Engineer: Which surface does this 64-residue minibinder cover? Its target is a CarD family transcriptional regulator from Coriobacteriales.

The target sequence is: MYSVGDFIVHPGQGVCRVEAIDTSDTPTYHLMPTHGRNPMLIKYPVASEDNLRPVVSAEEANGLINNICEMELDPFTDRSAVLEEKHFKKAIRHGSCKDVVRIAKTFRSRIQDAQSSHKKAPVIYERIYKEAQERSLSELSCALDESPDQITARFQAALS

The starting binder is: GRPPPLIIEYAPLGHTPKLYLTNPGSERTRDYLRDIIASLKGNVDDPSRRALYDQARAALAREQ

This is the structural model for those sequences.
């Protein structure tokens, strides 16, 4: 069970802070997203907390960035582009921070490979990459108290 | 403090979430609705996101 002040990842809403726990009726988390310019309140049942996970630790976040070169790509493919996108979008929503970073690295590589072969990458690759990148930068930014731009610069430095 | 203009409530059985407006008719509420619509556009591949997207669009239409 999470505590007030915890940072968690909601599959649909991304990184949230637990602002309160209402036990007056059905036990309910009050979650506030950490992103966006306009705050909103998410009332989420404690009974469904298995769908939530904690934000990655600072130690793990730094390790992911520092060791990005050694991270193996995700080998999953599907002949159906629709099924492939469904697979990876589900993995982004429900995966660990490491899983999401791997997906971002994987699709950056696929887009670069298409470009080096004088082909345009499928729009679906760009969509998966953007979602994985946004989700992972948001979580790492929270874990390290650094801006998404600072996190991006660290990844770029580690990859060069 | 005062509650945010938008509340998203999830049911324990994991069904479609419900969107509530705490201050309908305000420009702040319209801004929040536009933000959630923009964040969900192109990302409605699961039932929960689709439900929120549809509800936010319907609420914004009523607010204009």
């Amino acid at each position: 069970m999470y505590s007030v002040g915890d940072f968690i990842v909601h599959p649909g809403q991304g990184v949230c802070r637990v602002e309160a726990i209402d036990t007056s009726d059905t036990p309910t988390y009050h979650l506030m997203p950490t992103h966006g310019r306009n705050p909103m309140l998410i009332k989420y049942p404690v009974a469904s907390e298995d769908n939530l996970r904690p934000v990655v630790s600072a130690e793990e976040a730094n390790g992911l960035i520092n060791n990005i070169c050694e991270m193996e790509l995700d080998p999953f493919t599907d002949r159906s582009a629709v099924l492939e996108e469904k697979h990876f979008k589900k993995a982004i929503r429900h995966g660990s921070c490491k899983d999401v970073v791997r997906i971002a690295k994987t699709f950056r590589s696929r887009i670069q490979d298409a470009q080096s072969s004088h082909k345009k990458a499928p729009v679906i690759y760009e969509r998966i990459y953007k979602e994985a990148q946004e989700r992972s930068l948001s979580e790492l930014s929270c874990a390290l108290d650094e801006s998404p731009d600072q996190i991006t610069a660290r990844f770029q430095a580690a990859l060069s | 403090g005062r509650p945010p203009p938008l509340i998203i409530e999830y049911a324990p059985l994991g069904h479609t979430p419900k969107l509530y407006l705490t201050n309908p008719g305000s420009e702040r509420t319209r801004d929040y609705l536009r933000d959630i619509i923009a964040s969900l556009k192109g990302n409605v591949d699961d039932p929960s996101r689709r439900a929120l997207y549809d509800q936010a669009r319907a609420a914004l239409a009523r607010e204009q």

Analyst: It covers an exposed strand edge, the flanking loops and a charged helical patch nearby. The binder's first strand pairs with target Leu41 and Lys43, its first helix lies against the target loop around Asn38, and the stretch after that helix faces target Arg93. All the structures and effects described here come from a prediction model rather than measurement, and real binding may differ.

Engineer: With that design as the baseline, what does Tyr32→Gln do in the first helix?

Analyst: It is predicted to be neutral, so the baseline stays. Tyrosine rests against target Asn38 and Pro39, while glutamine still touches Asn38 and hydrogen bonds to both backbones. Those bonds may offset the lost packing, which includes binder Pro4 against target Met40.

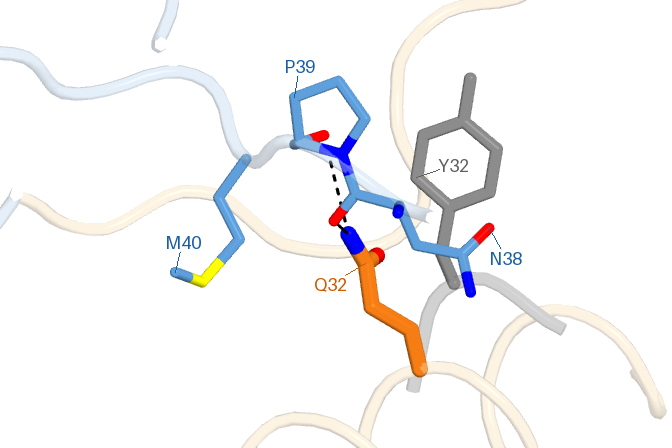
Tyr32→Gln beside target Asn38, Pro39 and Met40, with the old side chain gray, the new one orange and target residues blue. Here and below, any dashes link polar atoms that lie close in one sampled model; only those that persist from model to model count as bonds in the text.

Engineer: What about Pro12→Glu, in the loop after the first strand?

Analyst: That is predicted to boost binding, and it becomes the baseline. Proline lies against target Pro45 and makes a backbone hydrogen bond to Ser48, whereas glutamate only grazes them. However, the backbone of binder Leu13 now bonds to target Ser48, and that of Gly14 to Tyr44 and Ser48. Removing the rigid proline probably lets the loop settle.

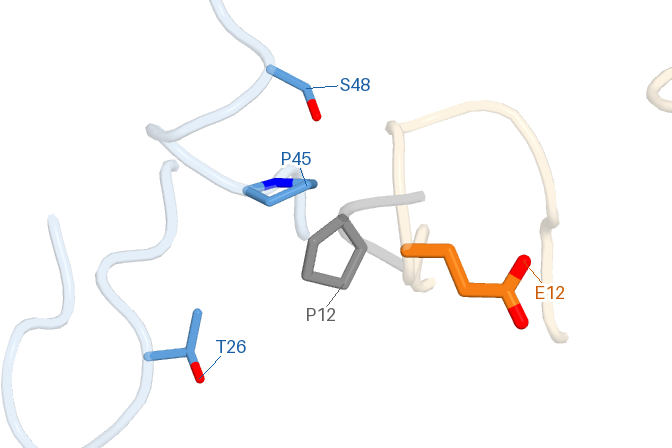
Pro12→Glu with target Thr26, Pro45 and Ser48.

Engineer: And Leu52→Phe in the second helix?

Analyst: The mutant is expected to be a much weaker binder. Leucine only brushes target Gln13, yet with phenylalanine no reliable complex emerges. That small contact does not explain the result, though the ring might crowd the binder's own fold.

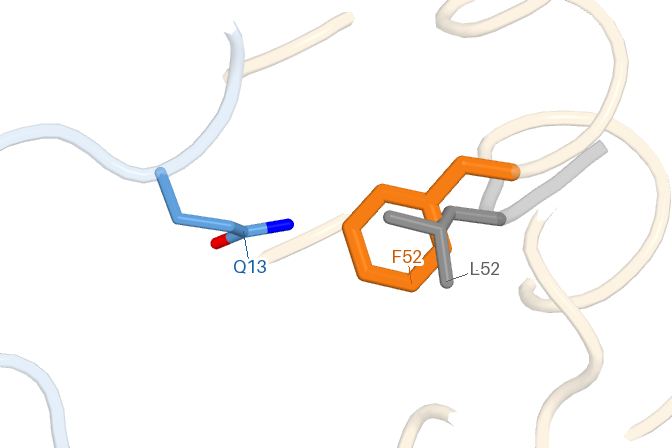
Leu52→Phe near target Gln13.

Engineer: How does Ile36→Val fare in the first helix?

Analyst: Predicted binding is about the same, and isoleucine stays. Both side chains sit against target Met40, so that hydrophobic contact seems to tolerate losing one carbon.

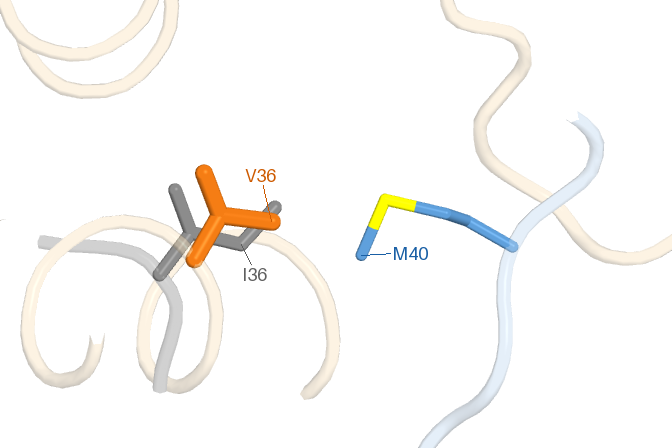
Ile36→Val beside target Met40.

Engineer: What happens with Ile8→Phe, in the first strand?

Analyst: It is predicted to be strongly deleterious. Ile8 pairs its backbone with target Leu41 and Lys43 and leans on Met40, while the mutant cannot be placed with confidence. Strand pairing holds the backbones close, which may leave too little room for an aromatic ring.

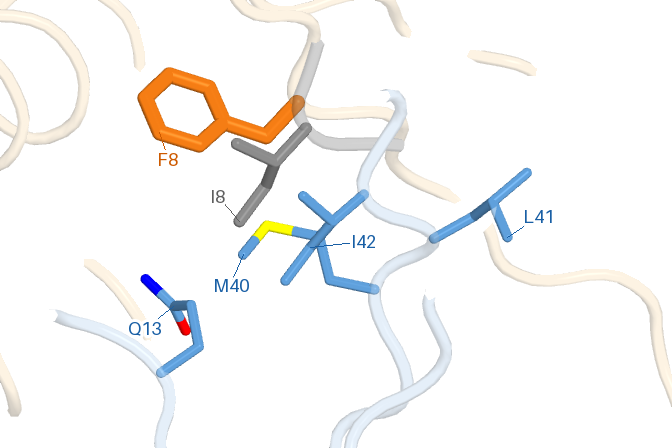
Ile8→Phe among target Gln13, Met40, Leu41 and Ile42.

Engineer: Suppose Ile36→Leu comes together with Arg49→Ile in the second helix.

Analyst: The pair is predicted to boost binding greatly, and both enter the baseline. Arg49 forms a salt bridge with target Glu131, but also sits near the like charges of Arg93 and Arg135. Ile49 just skims target Gly12 and Arg93, and Leu36 touches Met40 more lightly than isoleucine does. Binder Asn43 shifts its hydrogen bond from target Lys89 to Arg93, and binder Asp45 gains contact with Lys86. Relief of charge repulsion is plausible, but neither mutation can be credited alone.

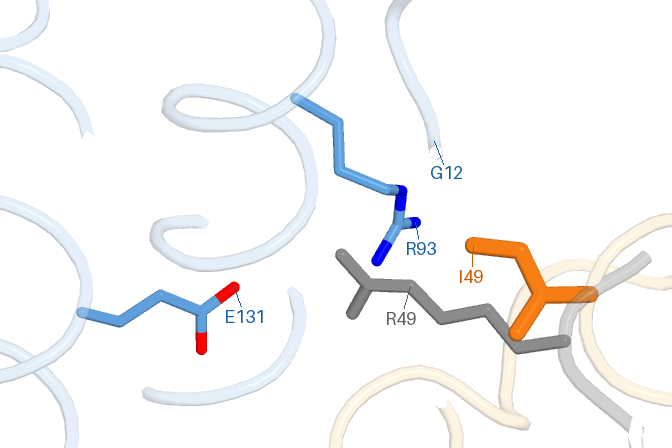
Arg49→Ile with target Gly12, Arg93 and Glu131.

Engineer: Back on the first strand, what does Tyr10→His do?

Analyst: It is predicted to diminish binding sharply. Tyrosine nestles against target His10, Ile42 and Tyr44. Histidine keeps the Tyr44 contact and the backbone pairing with Lys43, and hydrogen bonds to the target's His10, but loses Ile42. Elsewhere, binder Asp46 gains a salt bridge to target Arg93 while Asp45 leaves Lys86. The smaller, more polar ring probably covers the hydrophobic patch less well.

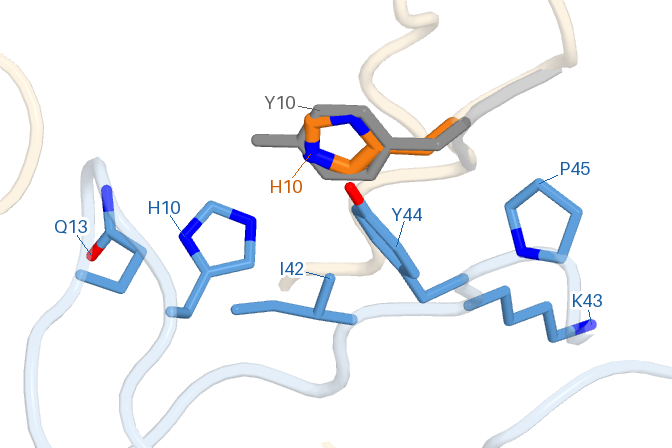
Binder Tyr10→His with target His10, Ile42, Lys43 and Tyr44.

Engineer: And Tyr10→Ile, with Asp31→Gly in the first helix?

Analyst: That mutant is expected to be a far weaker binder. It has no dependable bound arrangement. Isoleucine may not replace the ring against target His10, Ile42 and Tyr44. Asp31 has no lasting target contact, but glycine could loosen its helix, so either mutation may contribute.

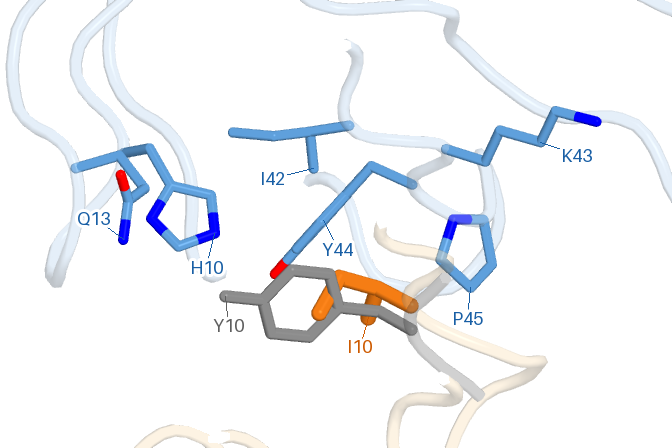
Binder Tyr10→Ile near target His10, Ile42 and Tyr44.

Engineer: What about Asp31→Glu alone?

Analyst: It is predicted to be beneficial and joins the baseline. Neither residue steadily touches the target, so direct contacts offer no explanation, although binder Ile8 gains packing against target Ile42. Glutamate favors helices more than aspartate does, and may steady the binder while keeping the same charge.

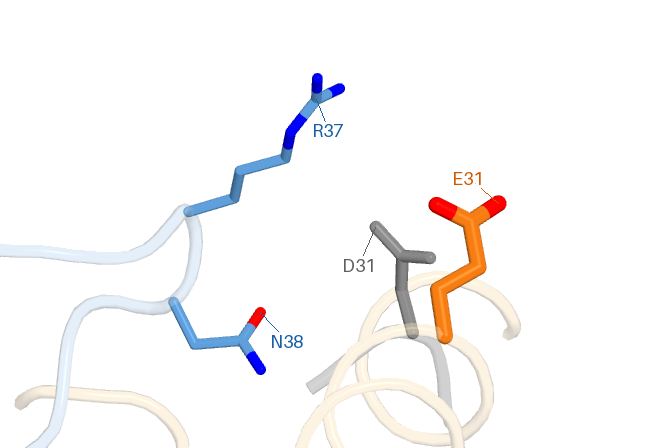
Asp31→Glu with target Arg37 and Asn38.

Engineer: How about Pro5→Asn, just before the first strand, plus Tyr10→Leu?

Analyst: Together they are predicted to be highly deleterious. In the baseline, Pro5 rests on target Pro39 and Tyr10 on Ile42 and Tyr44; the mutant's position on the target is uncertain. This fits a need for the tyrosine ring, though losing the proline could also matter.

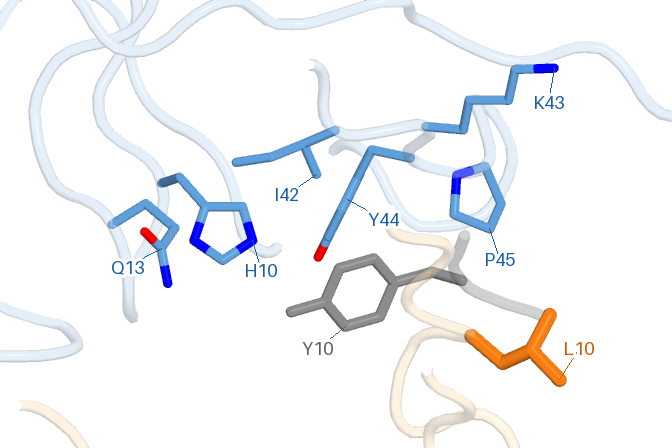
Tyr10→Leu alongside target Ile42, Lys43 and Tyr44.

Engineer: What does Asn43→His do, in the loop between the helices?

Analyst: It is predicted to diminish binding greatly. Histidine keeps asparagine's hydrogen bonds to target Arg93 and Glu131 and adds packing against Lys89 and Glu131, so the local contacts do not explain it. Farther off, binder Pro4 gains contact with target Met32 and binder Asp35 forms a salt bridge with Arg37, but Gly14 loses its bond to target Tyr44.

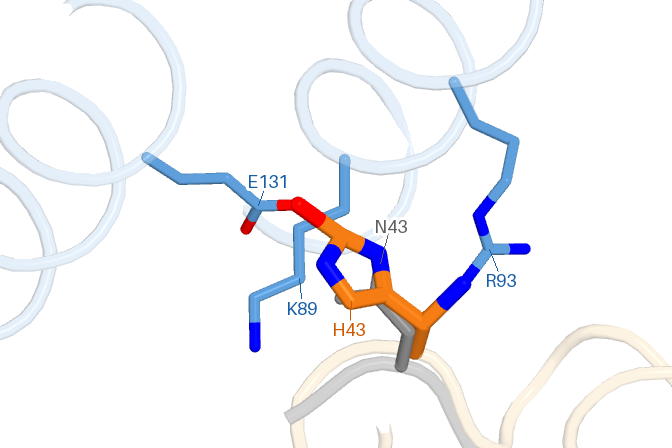
Asn43→His with target Lys89, Arg93 and Glu131.

Engineer: And Asp35→Gln in the first helix, with Asp46→Pro in the following loop?

Analyst: A much weaker binder is expected. Asp35 hardly reaches target Asn38 and glutamine has no stable contact, while proline sits more fully against target Arg93 than Asp46 does. The losses lie elsewhere: binder Ile8 leaves target Ile42, and Leu13 and Gly14 lose their bonds to Ser48 and Tyr44, respectively. The pair may shift how the whole binder sits.

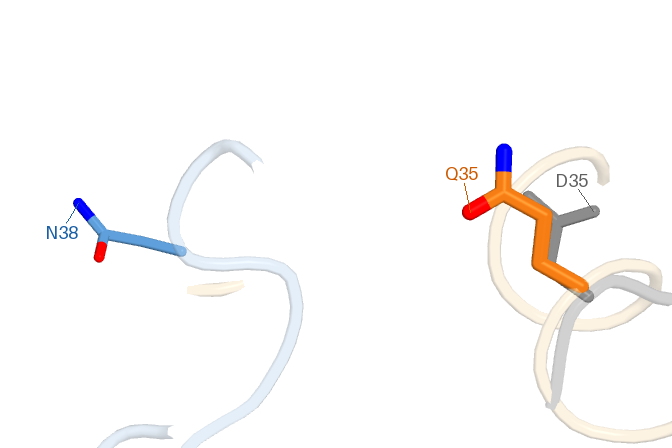
Asp35→Gln near target Asn38.

Engineer: What happens when Ile8→Tyr accompanies Asp46→Tyr?

Analyst: The combination is predicted to be severely deleterious. Ile8 pairs with the target strand and touches Ile42, and Asp46 grazes target Arg93, but the mutant yields no trustworthy complex. As with phenylalanine, a ring at position 8 may be too bulky, though the two mutations are not separated here.

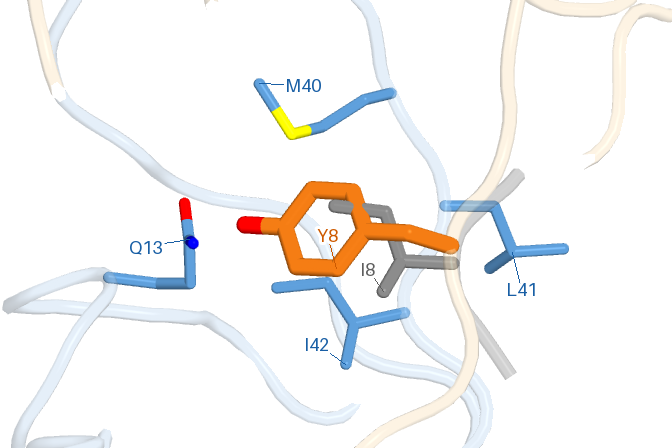
Ile8→Tyr, laid onto the earlier design's pose, with target Gln13, Met40, Leu41 and Ile42.

Engineer: What about Leu13→Asp, in the loop after the first strand, with Tyr32→Ala?

Analyst: This mutant is expected to be a stronger binder, and it becomes the baseline. Asp13 keeps the backbone bond to target Ser48, while Ala32 gives up most of tyrosine's contact with Asn38 and Pro39. The binder's N-terminal stretch now engages that loop: Arg2 makes a backbone bond to Asn38, Pro4 leans on Asn38, and Leu6 pairs with Pro39. Binder Asn43 loses its packing against target Arg93. Alanine may make room for longer strand pairing, but the gain belongs to the two mutations together.

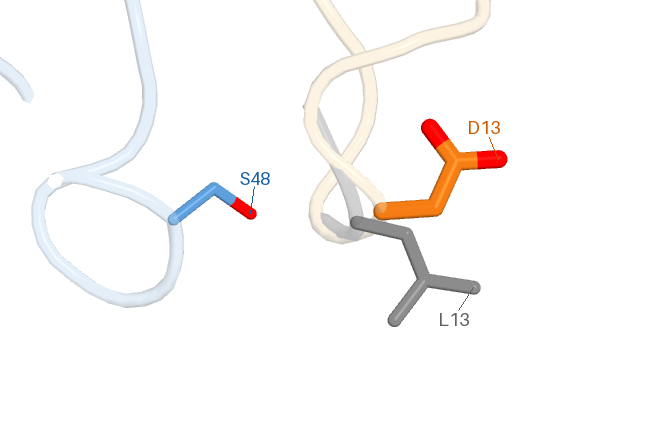
Leu13→Asp beside target Ser48.

Engineer: How does Asn43→His fare on this baseline?

Analyst: Here it is predicted to be neutral, and asparagine stays. Histidine again keeps the bonds to target Arg93 and Glu131, and it lies against Lys89 and Arg93. This time binder Gly14 retains its bond to target Tyr44, which might account for the difference. A mutation's effect can depend on the rest of the binder.

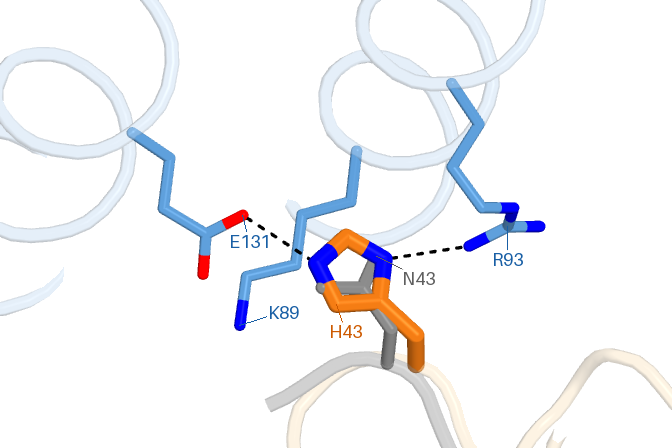
Asn43→His among target Lys89, Arg93 and Glu131.

Engineer: And Glu12→Val?

Analyst: Little change in binding is predicted, so glutamate remains. Valine keeps the backbone bond to target Ser48 but loses contact with Thr26. The new contacts of binder Arg2, Pro4 and Leu6 give way to packing of Pro4, Ile7 and Ala32 against target Pro39, Leu41 and Asn38, respectively. This suggests the earlier benefit at position 12 comes more from removing proline than from adding charge.

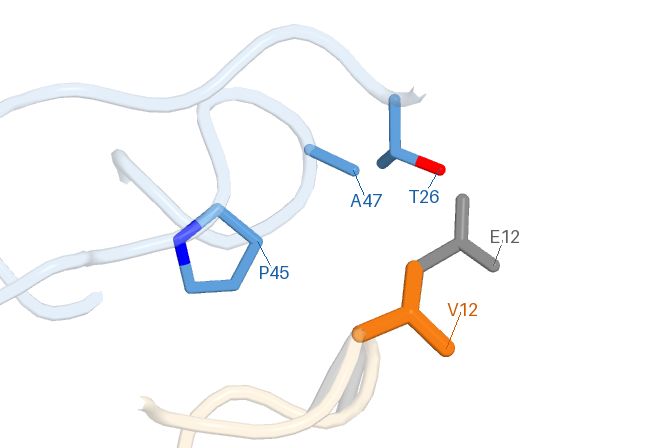
Glu12→Val with target Thr26, Pro45 and Ala47.

Engineer: What about Ile7→Val in the first strand, with Gly14→Tyr in the loop beyond?

Analyst: They are predicted to diminish binding. Val7 keeps isoleucine's contact with target Lys43 and adds Leu41, and binder Tyr10 regains target His10. Tyr14 lies against target Ser48 and Asn51, but glycine's backbone bonds to Tyr44 and Ser48 disappear, as does the bond from Asp13 to Ser48. The loop may need glycine's flexibility, though valine's part is not isolated.

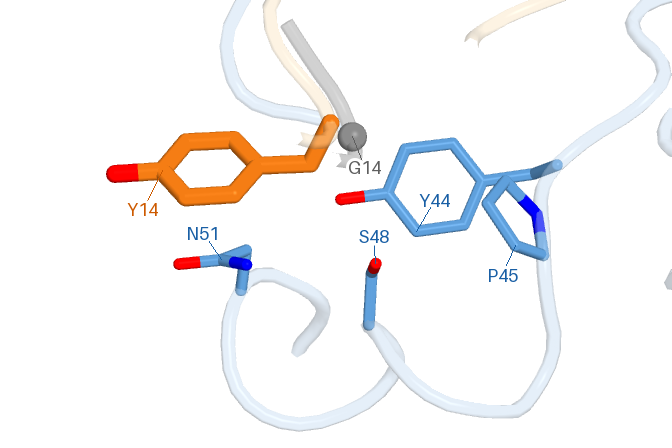
Gly14→Tyr with target Tyr44, Pro45, Ser48 and Asn51.

Engineer: Which design ranks best overall?

Analyst: The one carrying Pro12→Glu, Leu13→Asp, Asp31→Glu, Tyr32→Ala, Ile36→Leu and Arg49→Ile. It is expected to be a much stronger binder than the start, and its interface is modelled with confidence.

Its sequence is: GRPPPLIIEYAEDGHTPKLYLTNPGSERTREALRDLIASLKGNVDDPSIRALYDQARAALAREQ

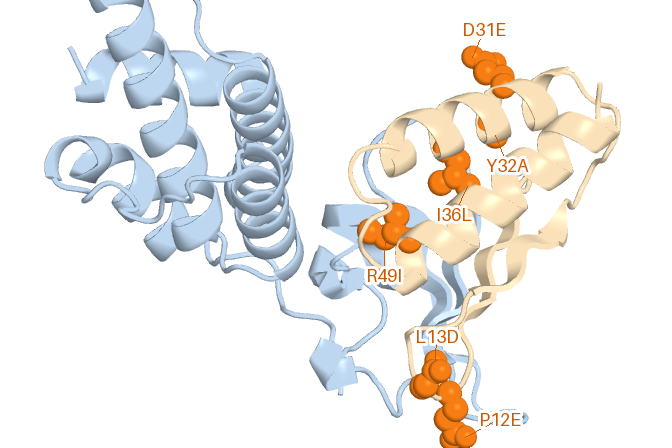
The whole final complex, with the target pale blue, the binder pale orange and side chains that differ from the start as orange spheres.

Engineer: So what does this target want from a binder?

Analyst: The predictions favor a strand whose positions 6, 8 and 10 pair with target Pro39, Leu41 and Lys43. Aliphatic Leu6 and Ile8 cover target Met40 and Ile42, and the Tyr10 ring spans Ile42 and Tyr44. The next loop does best offering its backbone to target Tyr44 and Ser48, with glutamate or valine rather than proline at 12, and glycine at 14. In the first helix, glutamate is preferred to aspartate at 31, and 32 needs no ring.

Around target Arg93, the favored design has Asn43 for hydrogen bonding, Asp45 for a salt bridge and an uncharged residue at 49, a change seen only alongside Leu36. The predictions argue against aromatic rings at binder positions 8 and 52, replacing Tyr10, and trading backbone hydrogen bonds for extra side-chain packing.